# Meeting a Basic, Tyrosine-Rich Surface: Edits to a Minibinder for an RHS Repeat Protein

The target is an RHS repeat protein from Pseudomonadota, and the sequence below may be only one domain of it. Its binding site makes two demands at once. Tyr4, Tyr29, Tyr31, Tyr64 and Trp66 offer broad aromatic faces, while Arg37, Lys40, Arg44, Arg70 and Arg78 spread positive charge among them. Asp69 is the only acid in the site, and Leu71, Ile74 and Ile81 form a greasy patch to one side.

Target sequence: THRYHYDSQHRLVHYTRTQYEEPLVESRYLYDPLGRRVAKRVWRRERDLTGWMSLSRKPQVTWYGWDGDRLTTIQNDRSRIQTISQPGSFT

The starting binder is a 93-residue helical protein. Its helix 3 lies over Trp66 and Asp69, helix 4 brings acids to the basic residues, and helix 5 sets Leu84, Val88 and Leu91 on the greasy patch.

Starting binder sequence: SRLRVRRIKRQLIRALYDALREIRALPGVSKSTVRRLRRSIRELARSIRRAKSRREINRLMMMSPAFDEIEDLMPDSEEGQNFLASFVNILSQ

Folding the sequences together gives this model.
């Protein structure tokens, strides 16, 4: 089962995936005052030290960078994707 | 510019379906996941076609389950990162 929750400004703020009443994934989203997404936190089901499956204690975090209304960066622990501006390129 | 918005729409819709094709080919992705993603992409594409500005397009992309799932399903590899980079390049125009 996939559940999506939106706030009063129609922004996605919470997502869960559940199977057989067990959580598999949970996500939460952070926005700046202009309504631009700045972060996503994802907790995924994993095996703990005792061998039981549960959502992770620490989330995987993705950060989003903006220049005005232009998305310029997606970044997490393992990678960073950024737009590279070319000198003299104006349109 | 209306021409720039049209170009962004065309590029973005193509990138969404390219991502669907790539995800369908990944090992371990179920048919039900692909079917759900296809529906979400179709709905997102419909909304993008109606949008009137880059700001609206960027908002639709960030709020969509389709882009969220593409981001999560793409492998943490050079190929997957190149796919995500194409979306950033389009959305930053």
């Amino acid at each position: 089962t996939h559940r999506y929750h939106y706030d009063s400004q129609h922004r996605l703020v919470h997502y869960t995936r559940t199977q057989y009443e067990e959580p598999l994934v949970e996500s939460r989203y952070l926005y700046d005052p202009l309504g631009r997404r700045v972060a996503k936190r994802v907790w995924r089901r994993e095996r703990d030290l005792t061998g039981w499956m549960s959502l992770s204690r620490k989330p995987q975090v993705t950060w989003y960078g903006w220049d005005g209304d232009r998305l310029t960066t997606i970044q997490n622990d393992r990678s960073r994707i950024q737009t590279i501006s070319q000198p003299g390129s104006f349109t | 510019s209306r021409l720039r918005v049209r170009r962004i729409k065309r590029q973005l819709i193509r990138a969404l379906y390219d991502a669907l094709r790539e995800i369908r080919a990944l090992p371990g992705v179920s048919k039900s996941t692909v079917r759900r993603l296809r529906r979400s992409i179709r709905e997102l594409a419909r909304s993008i076609r109606r949008a009137k500005s880059r700001r609206e397009i960027n908002r639709l992309m960030m709020m969509s389950p389709a882009f969220d799932e593409i981001e999560d399903l793409m492998p943490d590899s050079e190929e997957g990162q190149n796919f995500l980079a194409s979306f950033v390049n389009i959305l930053s125009q």

Every structure and outcome here was computed; no experiment has checked any of them. Each trial edited the current lead, which was replaced only if the new version was predicted to be better.

## Trial 1: Arg36→Gln/Arg54→Gln/Asn58→Gln

In the starting design, the first lead, binder Arg36 (helix 2) hydrogen-bonded to target His2 and packed against it. Arg54 (helix 3) formed a salt bridge with Asp69, though it also sat near like-charged Arg70. Asn58, one turn along, packed on Trp66 and hydrogen-bonded to the backbone of Asp69. All three became Gln.

Predicted effect on affinity, Arg36→Gln/Arg54→Gln/Asn58→Gln: detrimental, by a plain margin. The model could not place the edited binder reliably, so no new contacts can be read. Losing the positive charge opposite Asp69 may have contributed, but the edits cannot be separated. The lead stayed as it was.

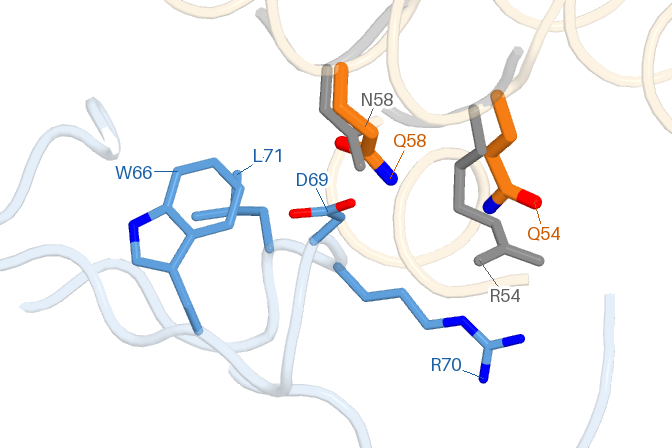
Close-up of Asn58→Gln and Arg54→Gln near target Trp66, Asp69, Arg70 and Leu71, with the old side chains gray, the new ones orange and the target blue. Only one of the repeated predictions is pictured each time, with dashes for its possible hydrogen bonds; the text counts only contacts that most of the models share.

## Trial 2: Asp68→Asn

Binder Asp68 (helix 4) hydrogen-bonded to target Tyr29, packed on it, and formed salt bridges with Arg37 and Lys40. Asn is nearly the same size but carries no charge.

With Asp68→Asn in place, the binder was predicted to underperform the current lead, which was kept. Asn68 still packed on Tyr29 and hydrogen-bonded to Arg37, but both salt bridges were gone. The lost negative charge probably mattered between two basic residues.

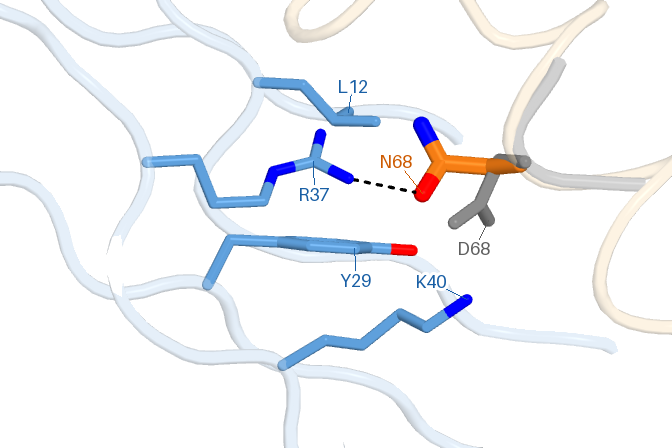
Close-up of Asp68→Asn with target Leu12, Tyr29, Arg37 and Lys40.

## Trial 3: Arg54→Leu/Met62→Gln/Ser92→Ala

Arg54 was the partner of Asp69. Met62 (helix 3) packed on target Tyr64 and Trp66, and its backbone hydrogen-bonded to Arg37. Ser92 (helix 5) hydrogen-bonded to Thr83 and packed on it.

Arg54→Leu/Met62→Gln/Ser92→Ala seemed, in the prediction, to diminish affinity greatly, and the lead did not change. No trustworthy placement emerged. Gln is more polar than Met and so perhaps a poorer partner for the aromatic pair, but the blame cannot be divided among three edits.

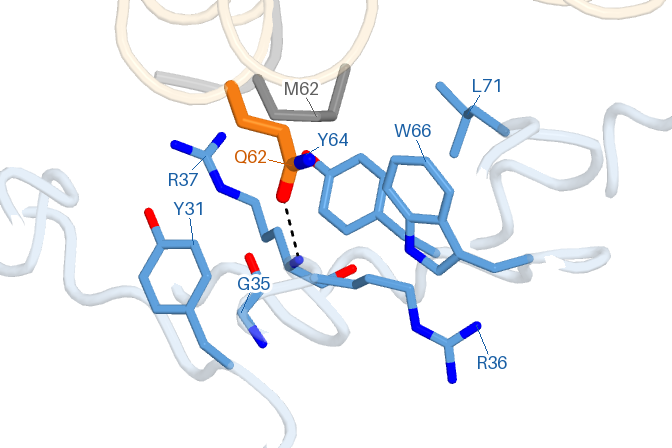
Close-up of Met62→Gln with target Tyr31, Arg37, Tyr64 and Trp66 among the residues drawn.

## Trial 4: Glu71→Gln

Binder Glu71 (helix 4) formed a salt bridge with target Lys40, and hydrogen-bonded to and packed on Tyr64. Gln keeps the length and drops the charge.

Evaluated Glu71→Gln. This binder was predicted to bind about as strongly as the current lead, so the lead kept Glu71. Gln71 retained the hydrogen bond to Tyr64 and lost the salt bridge, which suggests that the charge added little here.

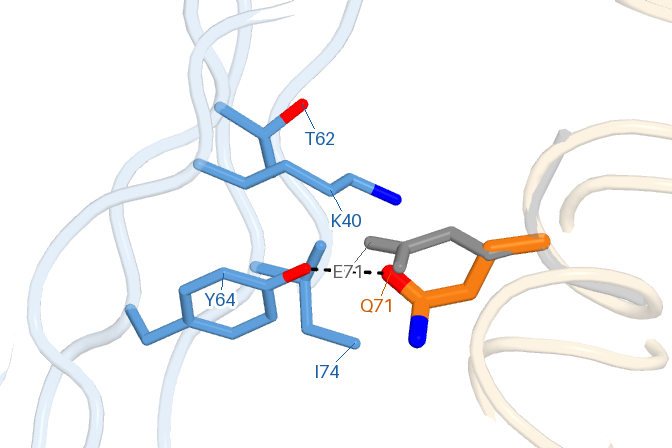
Close-up of Glu71→Gln with target Lys40, Thr62, Tyr64 and Ile74.

## Trial 5: Arg36→Ile/Arg54→Glu/Met63→Tyr

Arg36 met target His2, and Arg54 met Asp69. Met63 (helix 3) packed on Arg11 and Tyr31. The edits made the first greasy, reversed the charge of the second and gave the third an aromatic ring.

Arg36→Ile/Arg54→Glu/Met63→Tyr, applied to this binder, was predicted to yield a much looser binder of the target. The lead was retained. The pose was again too uncertain to read. Glu54 would have put a negative charge near Asp69, a plausible source of repulsion, though not one isolated here.

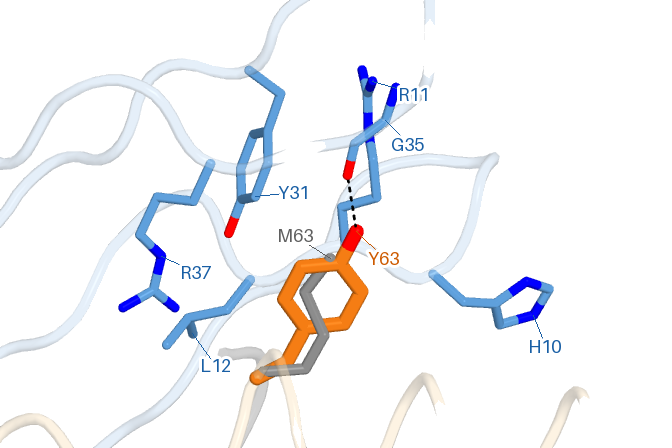
Close-up of Met63→Tyr with target His10, Arg11, Tyr31 and Arg37 among the residues drawn.

## Trial 6: Arg4→Glu/Arg55→Phe/Arg59→Tyr

Arg4 (helix 1) sat near like-charged target Arg70. Arg55 (helix 3) packed on Asp69 and hydrogen-bonded to it through its own backbone. The side chain of Arg59, also in helix 3, hydrogen-bonded to the backbone of Gln9.

Predicted effect on affinity, Arg4→Glu/Arg55→Phe/Arg59→Tyr: strongly detrimental. The lead stood. With no dependable pose, the contacts do not explain the loss; on charge alone, Glu4 near Arg70 might have been expected to help.

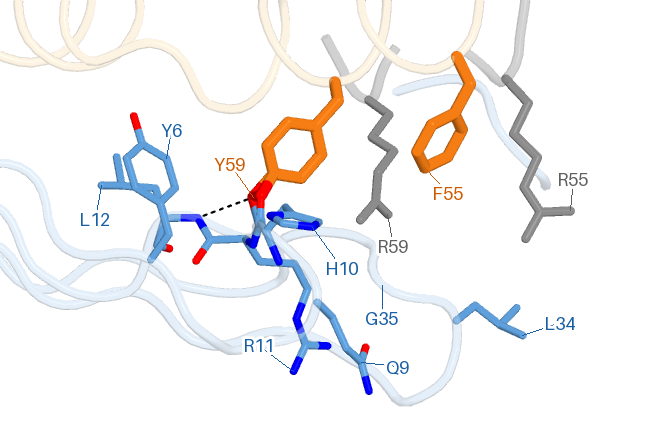
Close-up of Arg59→Tyr and Arg55→Phe with target Gln9, Arg11, Leu12 and Leu34 among the residues drawn.

## Trial 7: Asn58→Ser

Asn58 still packed on target Trp66 and hydrogen-bonded to the backbone of Asp69. Ser is smaller but can also hydrogen-bond.

With Asn58→Ser in place, the binder was predicted to outperform the current lead, and Ser58 was carried forward. It kept both contacts, and neighboring Arg54 now packed on Asp69 as well. The smaller side chain may simply have fitted better in this tight spot.

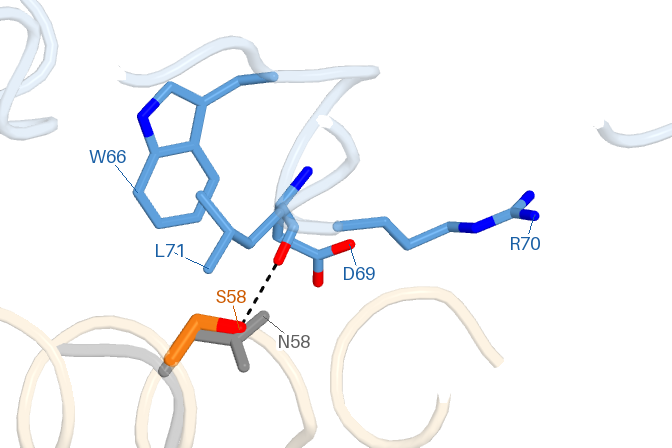
Close-up of Asn58→Ser with target Trp66, Asp69, Arg70 and Leu71.

## Trial 8: Thr33→Asp/Met63→Asn/Glu69→His

Thr33 (helix 2) and Glu69 (helix 4) had no steady contact with the target. Met63 packed on target Arg11 and Tyr31.

Thr33→Asp/Met63→Asn/Glu69→His seemed, in the prediction, to enhance affinity, and all three edits joined the lead. Asp33 formed a salt bridge with Arg17. The Asn63 side chain hydrogen-bonded to Tyr31 and the backbone of Leu12, while its own backbone bonded to Tyr6. His69 hydrogen-bonded to Tyr4 and packed on Tyr4 and Tyr15. The added polar contacts probably helped, but the gain belongs to the set.

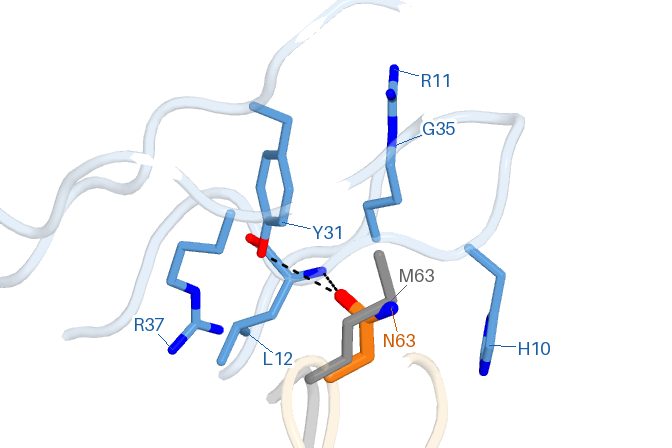
Close-up of Met63→Asn with target Arg11, Leu12, Tyr31 and Arg37 among the residues drawn.

## Trial 9: Met62→Arg

Met62 packed on target Arg37, Tyr64 and Trp66, with its backbone hydrogen-bonded to Arg37. This edit replaced a greasy side chain with a long, charged one.

Evaluated Met62→Arg. This binder was predicted to bind far more weakly than the current lead, which kept Met62. No pose could be trusted. A second positive charge beside Arg37 is a likely problem.

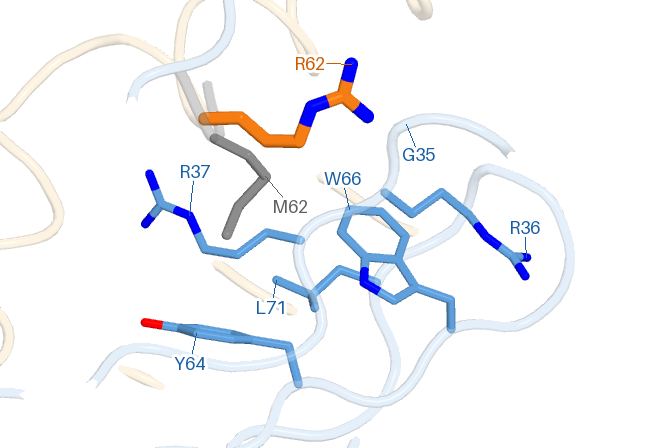
Close-up of Met62→Arg with target Arg37, Tyr64, Trp66 and Leu71 among the residues drawn.

## Trial 10: Asp68→Asn/Pro75→Phe/Asn89→Arg

Asp68 still held target Tyr29, Arg37 and Lys40. Pro75, at the far end of helix 4, had no steady contact, and Asn89 (helix 5) only grazed Thr83.

Asp68→Asn/Pro75→Phe/Asn89→Arg, applied to this binder, was predicted to yield a tighter binder of the target, and all three edits were kept. Phe75 packed on Ile74, Gln75, Asn76 and Ile81. Asn68 hydrogen-bonded to Tyr29 and Lys40, and Arg89 still only grazed Thr83. The new greasy contact may have outweighed the cost seen earlier for Asn68 alone, though Phe75 was not tested by itself.

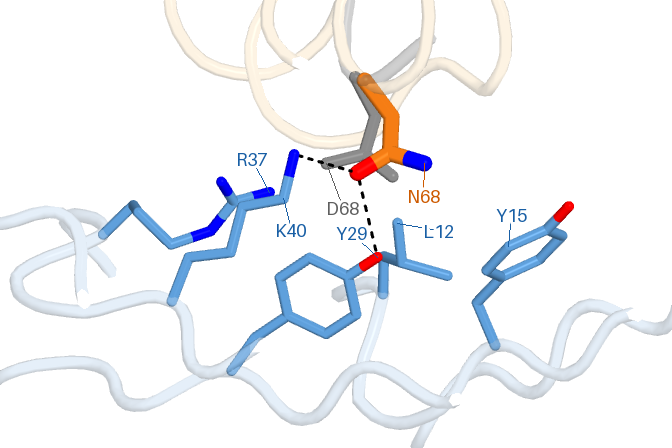
Close-up of Asp68→Asn with target Tyr15, Tyr29, Arg37 and Lys40 among the residues drawn.

## Trial 11: Arg54→Lys/Asp72→Pro/Leu84→Val

Arg54 packed on target Asp69 and Arg70. Asp72 (helix 4) formed salt bridges with Lys40 and Arg44, and Leu84 (helix 5) packed on Ile81.

Predicted effect on affinity, Arg54→Lys/Asp72→Pro/Leu84→Val: strongly detrimental. The lead was unchanged. Lys54 hydrogen-bonded to the backbone of Asp69 and Val84 still packed on Ile81, but Pro72 only brushed Lys40 and Arg44. The loss of both salt bridges is the clearest candidate, though not an isolated one.

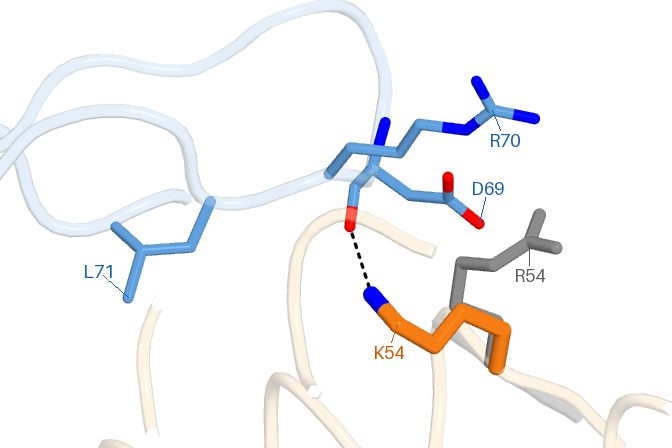
Close-up of Arg54→Lys with target Asp69, Arg70 and Leu71.

## Trial 12: Asp33→His

Asp33 formed a salt bridge with target Arg17. His removes the negative charge.

With Asp33→His in place, the binder was predicted to match the current lead, which retained Asp33. His33 made only marginal contact with His2 and Arg17. The salt bridge therefore seems to have contributed little.

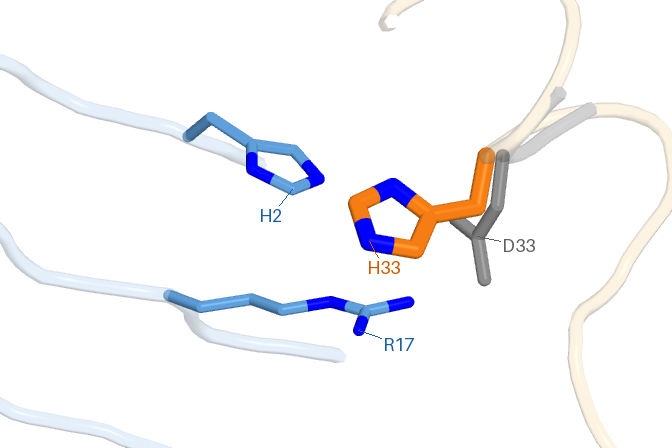
Close-up of Asp33→His with target His2 and Arg17.

## Trial 13: Pro65→Trp/Phe75→Gln/Gln81→Met

Pro65 (helix 4) packed on target Tyr4. Phe75 covered Ile74, Gln75, Asn76 and Ile81, and Gln81 (helix 5) packed on Ile81.

Pro65→Trp/Phe75→Gln/Gln81→Met seemed, in the prediction, to diminish affinity greatly. The lead was kept. Trp65 and Met81 held their old contacts, while Gln75 gave up its packing for a hydrogen bond to Arg44. Trading an aromatic ring for a polar chain may have hurt, but contacts also disappeared at Asp33, Arg36 and Ser58.

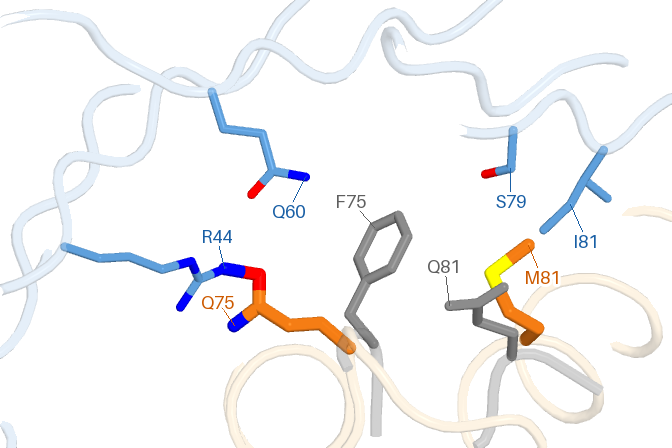
Close-up of Phe75→Gln and Gln81→Met, the old binder laid onto the new pose, with target Arg44, Gln60, Ser79 and Ile81.

## Trial 14: Arg54→Asn/Asn68→Trp/Leu91→Tyr

Arg54 packed on target Asp69 and Arg70, Asn68 hydrogen-bonded to Tyr29 and Lys40, and Leu91 (helix 5) packed on Leu71.

Evaluated Arg54→Asn/Asn68→Trp/Leu91→Tyr. This binder was predicted to bind far more weakly than the current lead, which stayed in place. The pose was not reliable. Trp is much bulkier than Asn and may not have fitted at position 68, but any of the three could be responsible.

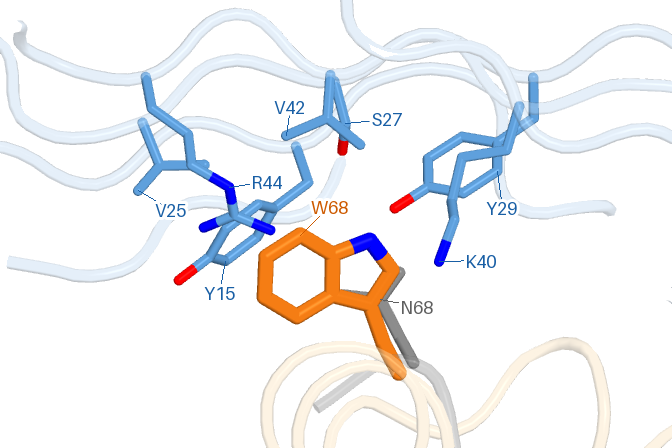
Close-up of Asn68→Trp with target Tyr15, Tyr29, Lys40 and Arg44 among the residues drawn.

## Trial 15: Phe67→Tyr

Phe67 (helix 4) sat at the margin, just touching target Ile74. Tyr adds a hydroxyl to the same ring.

Phe67→Tyr, applied to this binder, was predicted to yield a binder about equivalent to the current lead, so Phe67 remained. Tyr67 touched Ile74 just as lightly, while Asn68 exchanged its bonds to Tyr29 and Lys40 for one to Arg37. So marginal a position probably had little influence.

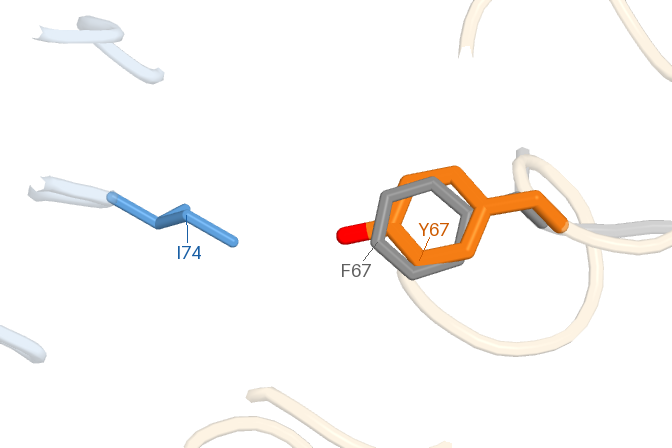
Close-up of Phe67→Tyr with target Ile74.

## Trial 16: Arg55→Tyr

Arg55 packed on target Asp69. Tyr replaces its charge with an aromatic ring and a hydroxyl.

Predicted effect on affinity, Arg55→Tyr: none expected, or close to none. The lead kept Arg55. Tyr55 still packed on Asp69 and added a hydrogen bond to the backbone of Leu34, so a positive charge does not appear essential here.

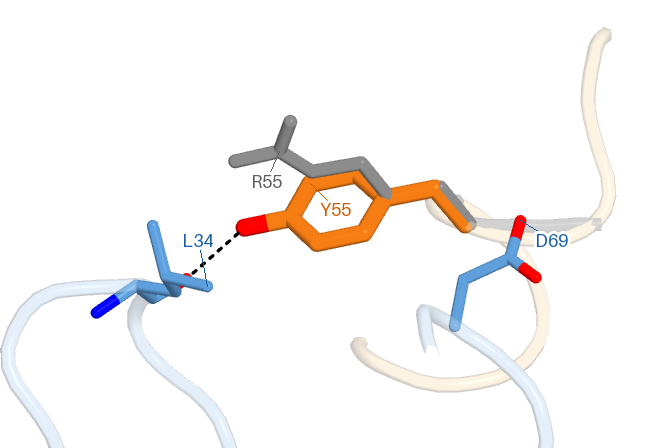
Close-up of Arg55→Tyr with target Leu34 and Asp69.

## Trial 17: Gln93→Asn

Gln93, at the binder's C-terminal end, hydrogen-bonded to target Arg70 through its backbone. Asn shortens the side chain.

With Gln93→Asn in place, the binder was predicted to match the current lead, which kept Gln93. The backbone bond to Arg70 persisted, as might be expected of a contact that does not use the side chain.

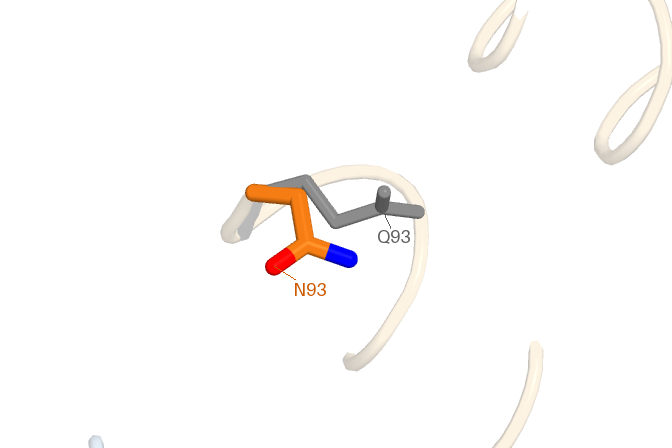
Close-up of Gln93→Asn, with no target residue near enough to be drawn.

## Trial 18: Asn68→Ser

The Asn68 side chain hydrogen-bonded to target Tyr29 and Lys40, and its backbone also bonded to Lys40. Ser is smaller and still polar.

Asn68→Ser seemed, in the prediction, to leave affinity about intact, and the lead kept Asn68. Ser68 made the same hydrogen bonds, which probably explains the tie.

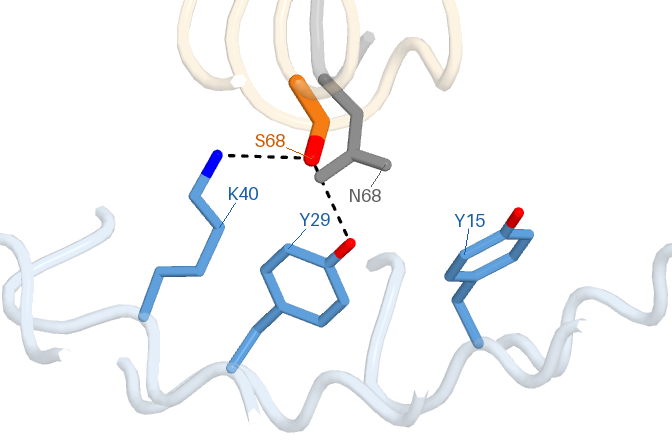
Close-up of Asn68→Ser with target Tyr15, Tyr29 and Lys40.

## The best design

The overall best was the lead set in Trial 10. It carries Thr33→Asp, Asn58→Ser, Met63→Asn, Asp68→Asn, Glu69→His, Pro75→Phe and Asn89→Arg, and was predicted to be far better than the starting design.

Final binder sequence: SRLRVRRIKRQLIRALYDALREIRALPGVSKSDVRRLRRSIRELARSIRRAKSRREISRLMMNSPAFNHIEDLMFDSEEGQNFLASFVRILSQ

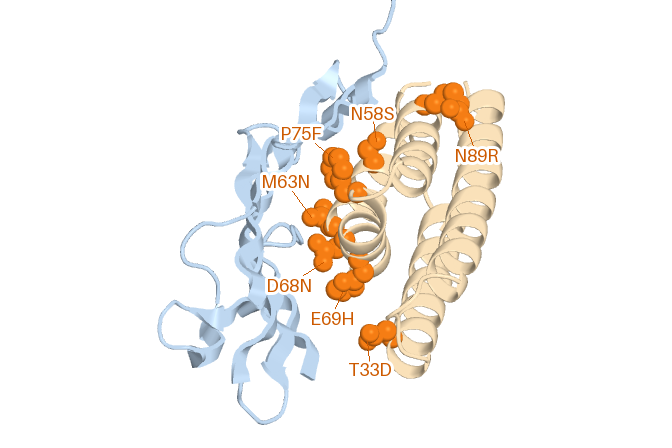
The whole final complex, target pale blue and binder pale orange, with the side chains that differ from the start shown as orange spheres.

## What this target wants from a binder

The predictions favor a greasy, uncharged side chain at binder position 62, over target Tyr64, Trp66 and Arg37. Met served there; Arg alone was heavily penalized, and Gln appeared in a losing set. Position 58, against Trp66 and Asp69, favors something small and polar: Ser beat Asn.

Around the tyrosines, modest polar side chains look useful. Asn63 and His69 arrived in a winning set, though neither was tested alone. At position 68, Asn did worse than Asp when first tried alone, yet belonged to a later winning set, where Ser then matched it. Trp there fell in a losing set.

Toward Ile74 and Ile81, the predictions lean toward an aromatic side chain at position 75, since Phe came in with a gain and Gln with a loss, both in company. Every replacement of Arg54, near Asp69, sat in a losing set, so keeping Arg is prudent rather than proven. The same caution covers Asp72, which faces Lys40 and Arg44.

Not every charge earns its place. Glu71, Asp33 and Arg55 could each be swapped, for Gln, His and Tyr respectively, at little predicted cost. What the predictions most clearly warn against is adding positive charge at position 62, beside Arg37.